# Substitutions in a minibinder against a phage tail assembly chaperone

The target is a phage tail assembly chaperone from bacteria.

Target sequence: MSAPVMHRKPLGTRRALHKRVTLDGAEFDICRPTLGEKMDVLSASRAAGEMGDNRQPVDEAAGMMMIARIAACCLYFPGTATRVFTAEDVPAVKNEPWLEEVQGELALAFAGPTLETAKGNSETTPS

Starting minibinder sequence: MPKEEADRIISLARRAAEALERGEEPPRTFPSDEERRAAFSASLVAFALFADPEDFERFVELFSRYLRARRRR

Predicted structure:
């Protein structure tokens, strides 16, 4: 082996690529989050008072905050397991002009790979 | 998300996209284009989390068409 034998924790695993996009002139990866990451987004949204009793955003501004949380969850530096944004960035991300253009792809990545597979190819049967 | 609400929002997005694609004004359901876009963005979250996958995919397609048509103006 070219490196010492070391045991490493299987943390920070690369997420499955949904789509590479250009934001403000640079490339980034939209990746599919895990179930735990999806639950973290929902928990943060609930804690911030963005979700109503009927599991919908309380208003349009709350909806835009939730999309920004999804963006912070799904956006990675290209080809890496490193997220572009942190939780502290979410209010600023909400106001970025590129968010409107990619929000559909972010939402598709967040919902799951079945939707992505159906969009690009039907060889994998969606359920 | 109730099916009736999903159908209504999908219809609104379709009509808006089709109008812009024909070079026409979108239906006056919303006071402004900015308010229309904000409402659709909020709906996108509800669709992603709580709608049937088929309705979600349809809405994403229609909203994307609307945004492309809007930018061509």

All structures here are model-generated, and the effects on binding are predicted from them, not measured.

## Ala42 to Ser

What happens when Ala42, in the binder's second helix, becomes Ser?

The mutant scores below the starting design. Serine adds a hydroxyl to a small side chain, but the model cannot place either version reliably on the target, so no contact explains the difference. Ala42 stays.

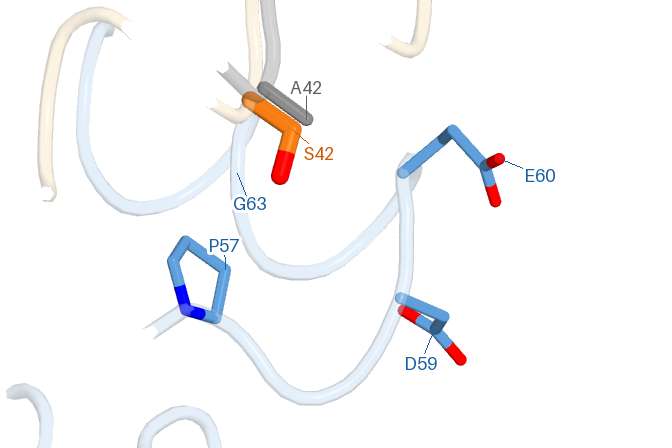
Ala42 to Ser, with the old side chain in gray, the new one in orange, and target Pro57, Asp59, Glu60 and Gly63 in blue. Here and below, any dashes link polar atoms that lie close in one sampled model; a bond that most other predictions lack is treated as absent in the text.

## Phe56 to Leu

How does the starting design respond to Phe56 to Leu, in its third helix?

It becomes far more likely to bind, by the model. With Phe56 the binder has no well-defined position on the target, whereas Leu56 settles against Ala107 and Leu108 on a target helix. A smaller, branched side chain may fit this nonpolar patch more easily than a rigid ring. The mutant becomes the best design so far.

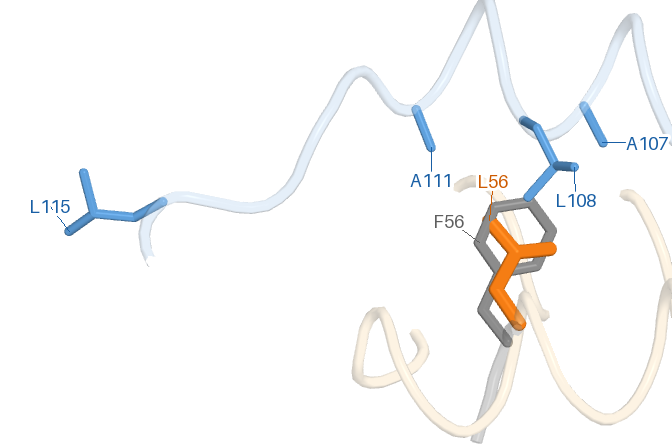
Phe56 to Leu, with target Ala107, Leu108, Ala111 and Leu115.

## Phe63 to Asp

What does Phe63 to Asp do, further along the binder's third helix?

The mutant scores about level with the best design so far. Phe63 rests against target Gln103, and Asp63 hydrogen-bonds to it instead, while binder Arg70 gains a salt bridge with target Glu100. The polar contacts may offset the lost packing, suggesting that the ring is dispensable. The substitution is not carried forward.

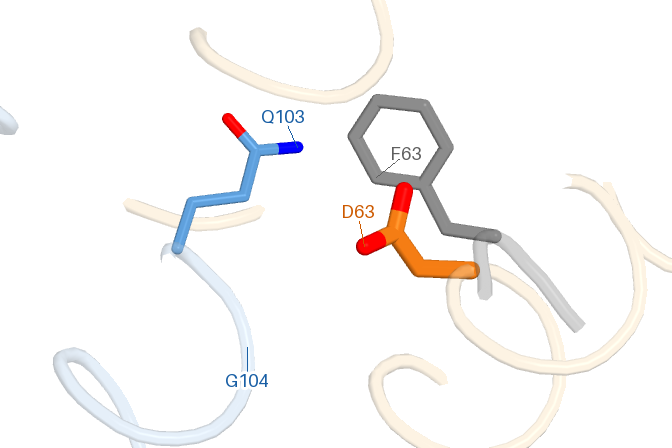
Phe63 to Asp, with target Gln103 and Gly104.

## Met1 to Gly, Val45 to Met, Pro53 to Tyr and Val60 to Tyr

What if the binder takes Met1 to Gly, Val45 to Met, Pro53 to Tyr and Val60 to Tyr together?

The combination is computed to be highly unfavorable and is dropped. Met1 and Pro53 have no lasting target contacts, but both valines do. Val45, in the second helix, nestles among target Pro57, Gly63, Met66 and Ile67, while Val60, in the third, meets target Gly104 and Leu108. The mutant has no dependable placement. Crowding at either valine site is plausible, though no single substitution can be blamed.

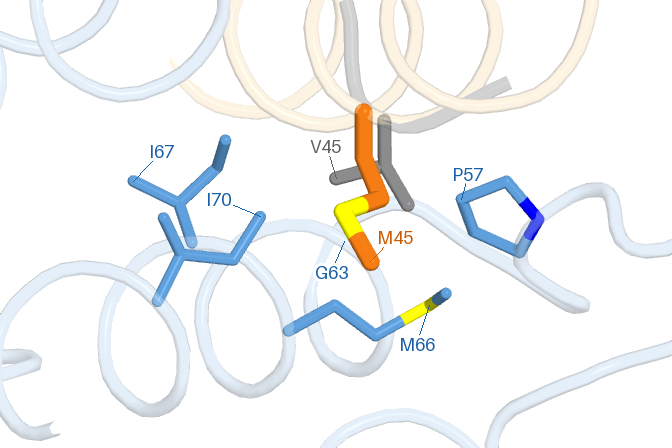
Val45 to Met, with target Pro57, Gly63, Met66, Ile67 and Ile70.

## Val60 to Leu

How does the binder fare with Val60 to Leu alone?

This substitution is predicted to destabilize the complex greatly. Leu60 touches the same target residues as valine, Gly104 and Leu108, so the contacts alone do not explain the loss. Glycine lets a neighboring helix approach closely, and the longer leucine may hold the two helices apart. Val60 is retained.

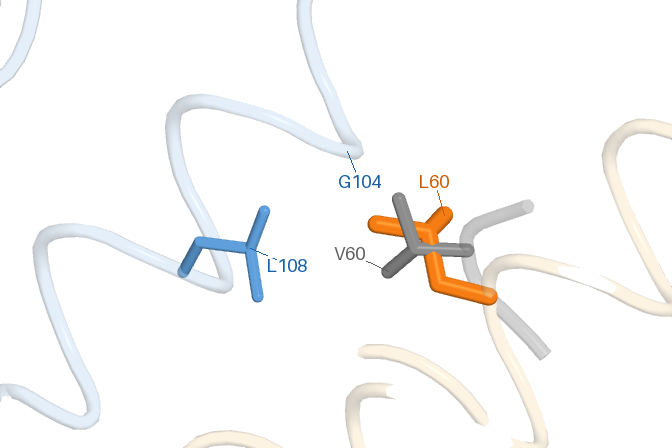
Val60 to Leu, with target Gly104 and Leu108.

## Ile9 to Leu, Leu49 to Val, Leu67 to Glu and Arg70 to Glu

What comes of combining Ile9 to Leu, Leu49 to Val, Leu67 to Glu and Arg70 to Glu in the binder?

The mutant scores far below the best design so far and is discarded. Beforehand, Ile9 in the first helix makes no steady target contact, and Leu49 in the second lies against target Leu42 and Phe110. In the third, Leu67 leans on target Glu100 and Arg70 grazes it. Afterward, the model finds no convincing way to seat the binder. The new glutamates could repel Glu100, and Val49 could fall short of its partners, but these effects cannot be separated.

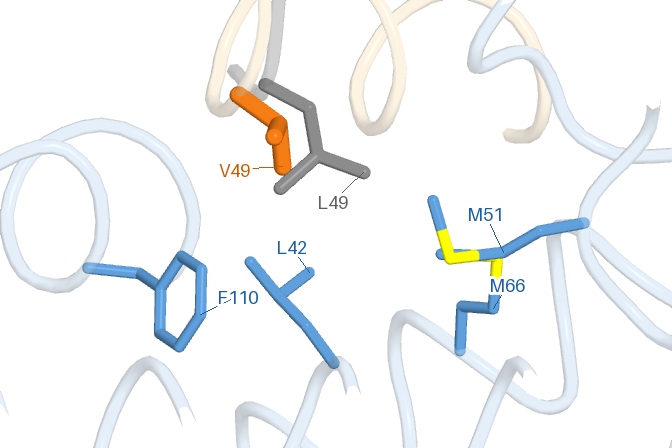
Leu49 to Val, with target Leu42, Met51, Met66 and Phe110.

## Ala48 to Gly, Val60 to Ala, Leu67 to Gly and Arg71 to Leu

Where do Ala48 to Gly, Val60 to Ala, Leu67 to Gly and Arg71 to Leu leave the binder?

By the model, it is much less likely to bind. All the original residues touch the target: Ala48 meets its Ala107, Val60 its Gly104 and Leu108, and Leu67 its Glu100, while Arg71 forms a salt bridge with its Glu101. The mutant's position is uncertain. Lost packing, lost charge and helix-loosening glycines may each contribute. None of the substitutions is kept.

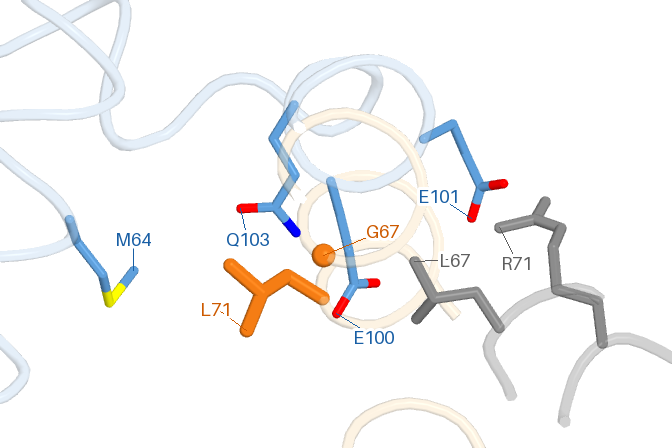
Arg71 to Leu and Leu67 to Gly, with the mutant overlaid on the earlier design's pose beside target Met64, Glu100, Glu101 and Gln103.

## Arg37 to Asn, Ser41 to Ile, Val45 to Gly and Pro53 to Gln

What is the joint effect of binder Arg37 to Asn, Ser41 to Ile, Val45 to Gly and Pro53 to Gln?

Together they are predicted to destabilize the complex severely, and they are set aside. Along the second helix, Asn37 loses arginine's salt bridge with target Glu100, and Ile41 trades a hydrogen bond to target Gln103 for packing against target Met64. Gly45 only brushes target Met66 and Ile67, vacating the space valine fills.

New contacts do appear: binder Gln53, Glu5, Leu49 and Phe50 reach target Pro113, Gln56, Met66 and Leu42, respectively. These scattered gains apparently cannot make up for the combined losses.

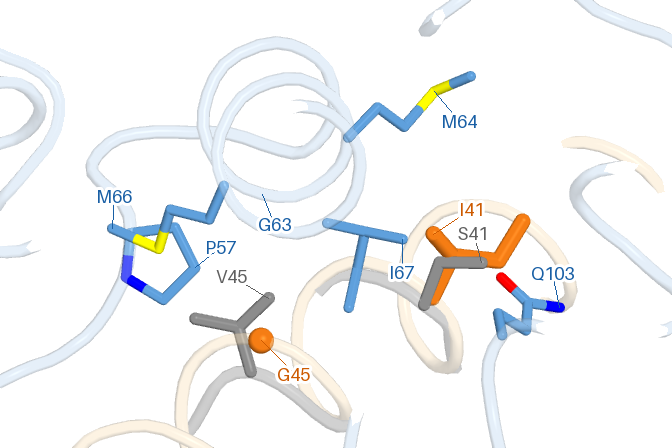
Val45 to Gly and Ser41 to Ile, with target Pro57, Met64, Met66, Ile67 and Gln103.

## Leu49 to Arg

What happens when Leu49, in the binder's second helix, becomes Arg?

The substitution is computed to be strongly unfavorable. Leucine sits against target Leu42 and Phe110. Arginine keeps the first contact, loses the second and brings its positive charge close to target Arg46 and Arg55. It hydrogen-bonds to the Arg55 backbone, binder Glu57 reaches target Thr114, and binder Arg70 forms a salt bridge with target Glu100. Repulsion and poorer nonpolar packing probably outweigh those gains. Leu49 stays.

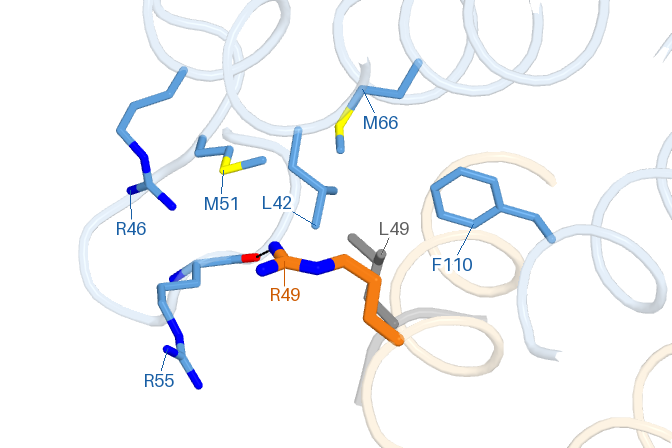
Leu49 to Arg, with target Leu42, Arg46, Arg55 and Phe110.

## Phe63 to Tyr

How does Phe63 to Tyr, in the third helix, affect the binder?

The mutant is less likely to bind, according to the model, and is not adopted. Phenylalanine packs against target Gln103, whereas tyrosine only skims that residue and target Glu100. Since Asp is tolerated here, polarity alone is an unlikely cause. Tyrosine seems to loosen the packing without supplying a hydrogen bond in return.

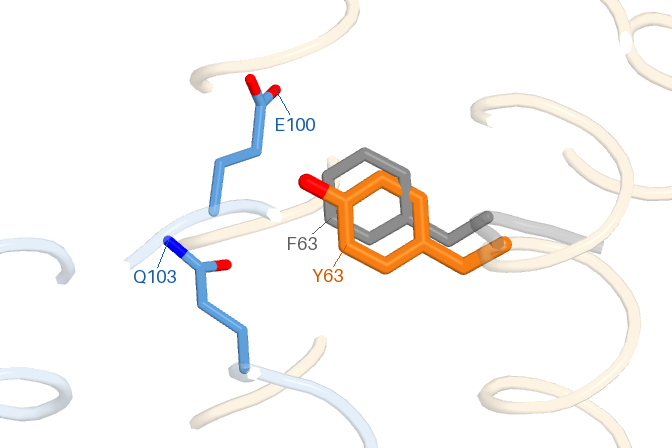
Phe63 to Tyr, with target Glu100 and Gln103.

## Leu49 to Asp

What does a negative charge do when binder Leu49 becomes Asp?

This mutant scores far below the best design so far. With leucine's grip on target Leu42 and Phe110 removed, the binder has no reliable placement. Both charges fare badly here, which suggests that the site needs nonpolar bulk despite the target arginines nearby. Leucine is kept.

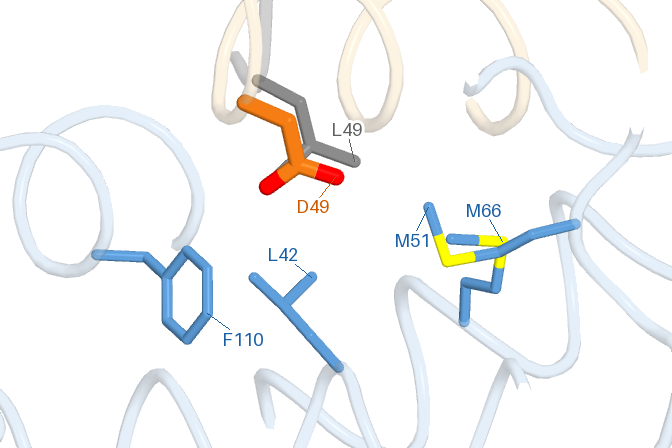
Leu49 to Asp, with target Leu42, Met51, Met66 and Phe110.

## Phe50 to Asp

What about Phe50 to Asp, in the loop after the binder's second helix?

The substitution is predicted to stabilize the complex. Phe50 lies against target Met51 and Arg55, while Asp50 makes only glancing contact with target Asn54, so the contacts do not readily explain the gain. A small acidic residue may suit this largely polar target loop, although no salt bridge with Arg55 appears. Asp50 joins Leu56 in the best design so far.

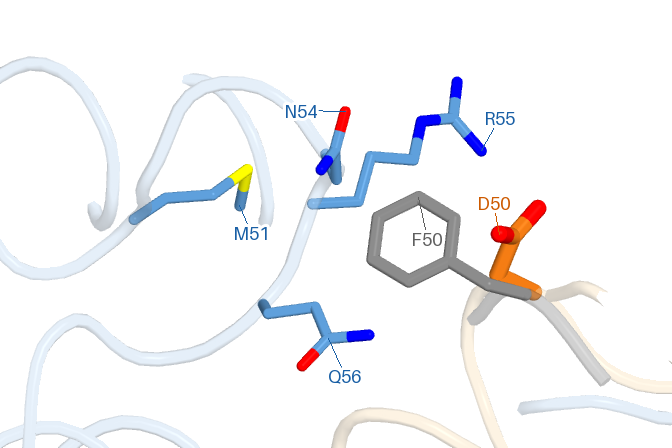
Phe50 to Asp, with target Met51, Asn54, Arg55 and Gln56.

## Leu56 to Phe

With Asp50 in place, what does the reversal Leu56 to Phe do to the binder?

It is computed to be unfavorable. Phenylalanine keeps leucine's contacts with target Ala107 and Leu108 and adds target Ala111, but binder Ala48 loses touch with Ala107. The ring can evidently be accommodated in this mutant, though it may push the binder's second helix away. Leu56 remains.

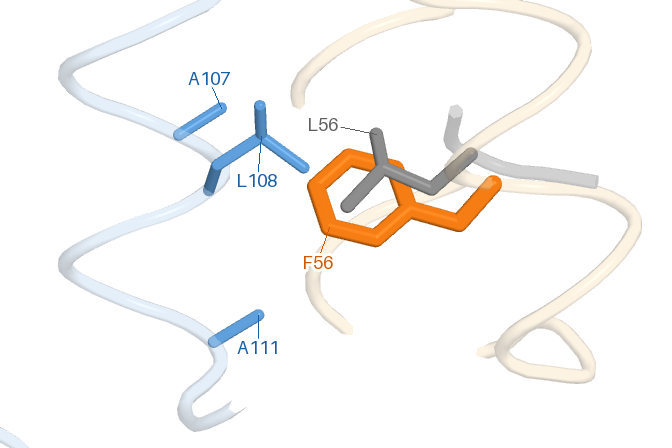
Leu56 to Phe, with target Ala107, Leu108 and Ala111.

## Met1 to Ala

What follows from Met1 to Ala, at the binder's N terminus?

The mutant scores below the best design so far, so Met1 stays. Methionine just grazes target Gln56, and alanine has no persistent target contact. So faint an interaction offers little explanation for the drop.

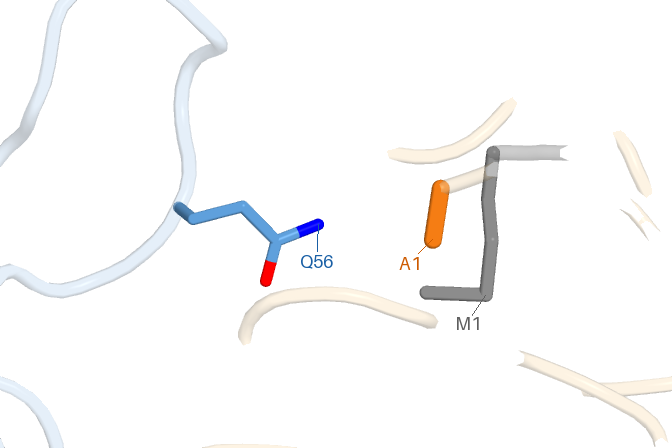
Met1 to Ala, with target Gln56.

## Leu44 to Thr

How does Leu44 to Thr, in the binder's second helix, turn out?

By the model, the mutant is about as likely to bind as before. Leucine spans target Gln103, Gly104 and Ala107, while the shorter threonine hydrogen-bonds to Gln103. As with binder Asp63, a bond to this glutamine seems to compensate for lost packing. The best design so far keeps Leu44.

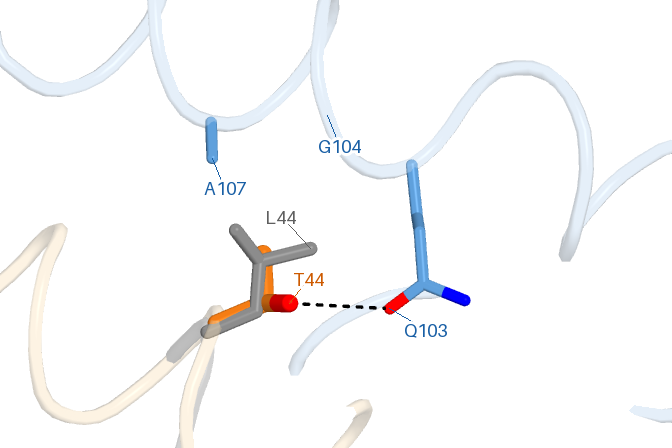
Leu44 to Thr, with target Gln103, Gly104 and Ala107.

## Ser41 to Thr, Ala42 to Lys, Ala51 to Gly and Phe63 to Leu

What if the binder takes Ser41 to Thr, Ala42 to Lys, Ala51 to Gly and Phe63 to Leu together?

The combination is computed to be favorable and becomes the best design so far. Thr41 preserves serine's hydrogen bond to target Gln103 and, with its extra methyl group, also packs against target Met64 and Ile67. Where Ala42 touches only target Glu60, Lys42 extends to target Pro57 and Asp59 too. Its charge may suit that acidic stretch, though no salt bridge is seen.

Loop position 51 has no steady target contact either way, and Leu63 takes over phenylalanine's packing against target Gln103. Binder Val45 loses its contact with target Gly63. Positions 41 and 42 are plausible sources of the gain, but no substitution can be credited individually.

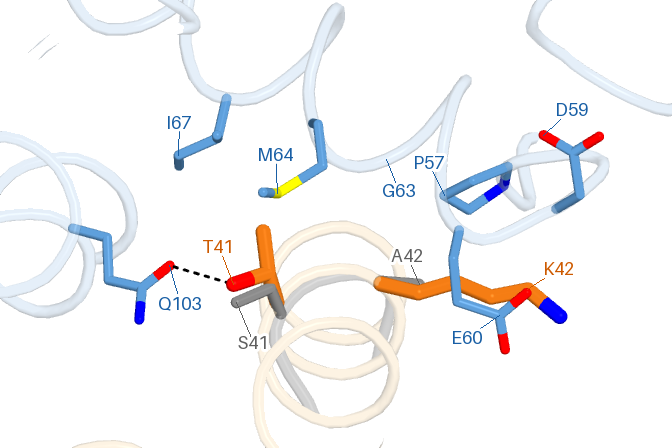
Ala42 to Lys and Ser41 to Thr, with target Pro57, Asp59, Glu60, Met64, Ile67 and Gln103.

## Val45 to Trp

What happens when Val45, in the binder's second helix, becomes Trp?

The substitution is predicted to destabilize the complex sharply and is rejected. Tryptophan retains valine's contacts with target Pro57, Met66 and Ile67 and adds target Leu42, Ile70 and Phe110. However, binder Leu49 loses Phe110, and binder Thr41 loses Ile67 while gaining packing against target Gln103. The large ring appears to win its contacts by displacing its neighbors.

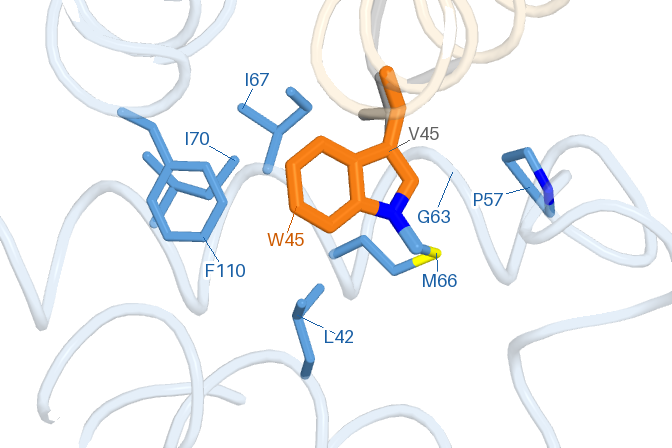
Val45 to Trp, with target Leu42, Pro57, Met66, Ile67, Ile70 and Phe110.

## The final design

The best design overall carries Ser41 to Thr, Ala42 to Lys, Phe50 to Asp, Ala51 to Gly, Phe56 to Leu and Phe63 to Leu. It scores far above the starting design, and its interface is confidently predicted.

Final sequence: MPKEEADRIISLARRAAEALERGEEPPRTFPSDEERRAAFTKSLVAFALDGDPEDLERFVELLSRYLRARRRR

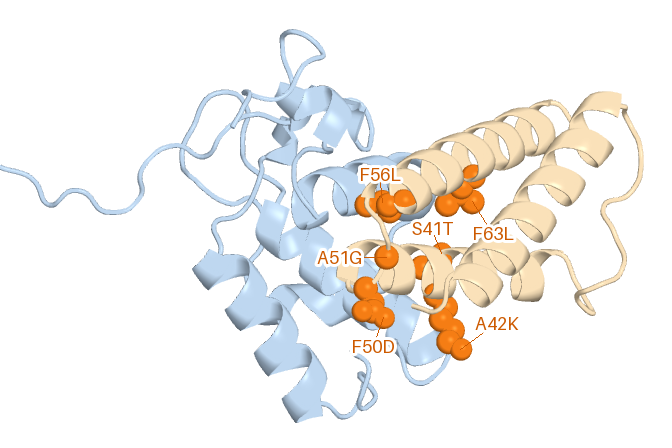
The whole final complex, with the target in pale blue, the binder in pale orange and the side chains that differ from the start as orange spheres.

## What does this target want from a binder?

The predictions favor small and medium aliphatic side chains along the binder's second and third helices. Val45 fits against target Pro57, Met66 and Ile67, and Leu49 against target Leu42, Arg55 and Phe110. Binder Ala48, Leu56 and Val60 cover the target helix around its Gly104, Ala107 and Leu108, with leucine preferred to phenylalanine at position 56.

Around this core, the favored design pairs binder Arg37 and Arg71 with target Glu100 and Glu101, respectively, and rests Leu67 on that same Glu100. Binder Ala38 and Lys42 sit by target Glu60, while binder Thr41, Asp50 and Glu57 hydrogen-bond to target Gln103, Gln56 and Thr114, in that order. Of these residues, only Asp50 is tested alone. Binder positions 44 and 63 accept either leucine packing or a short polar side chain that bonds to target Gln103.

The predictions argue against a charge at binder position 49, tryptophan at 45, tyrosine at 63 and even a modest enlargement at 60. More tentatively, they discourage glycines in the contacting helices and acidic residues facing target Glu100. Overall, they favor side chains that fit beside their neighbors over bulkier ones that reach more of the target.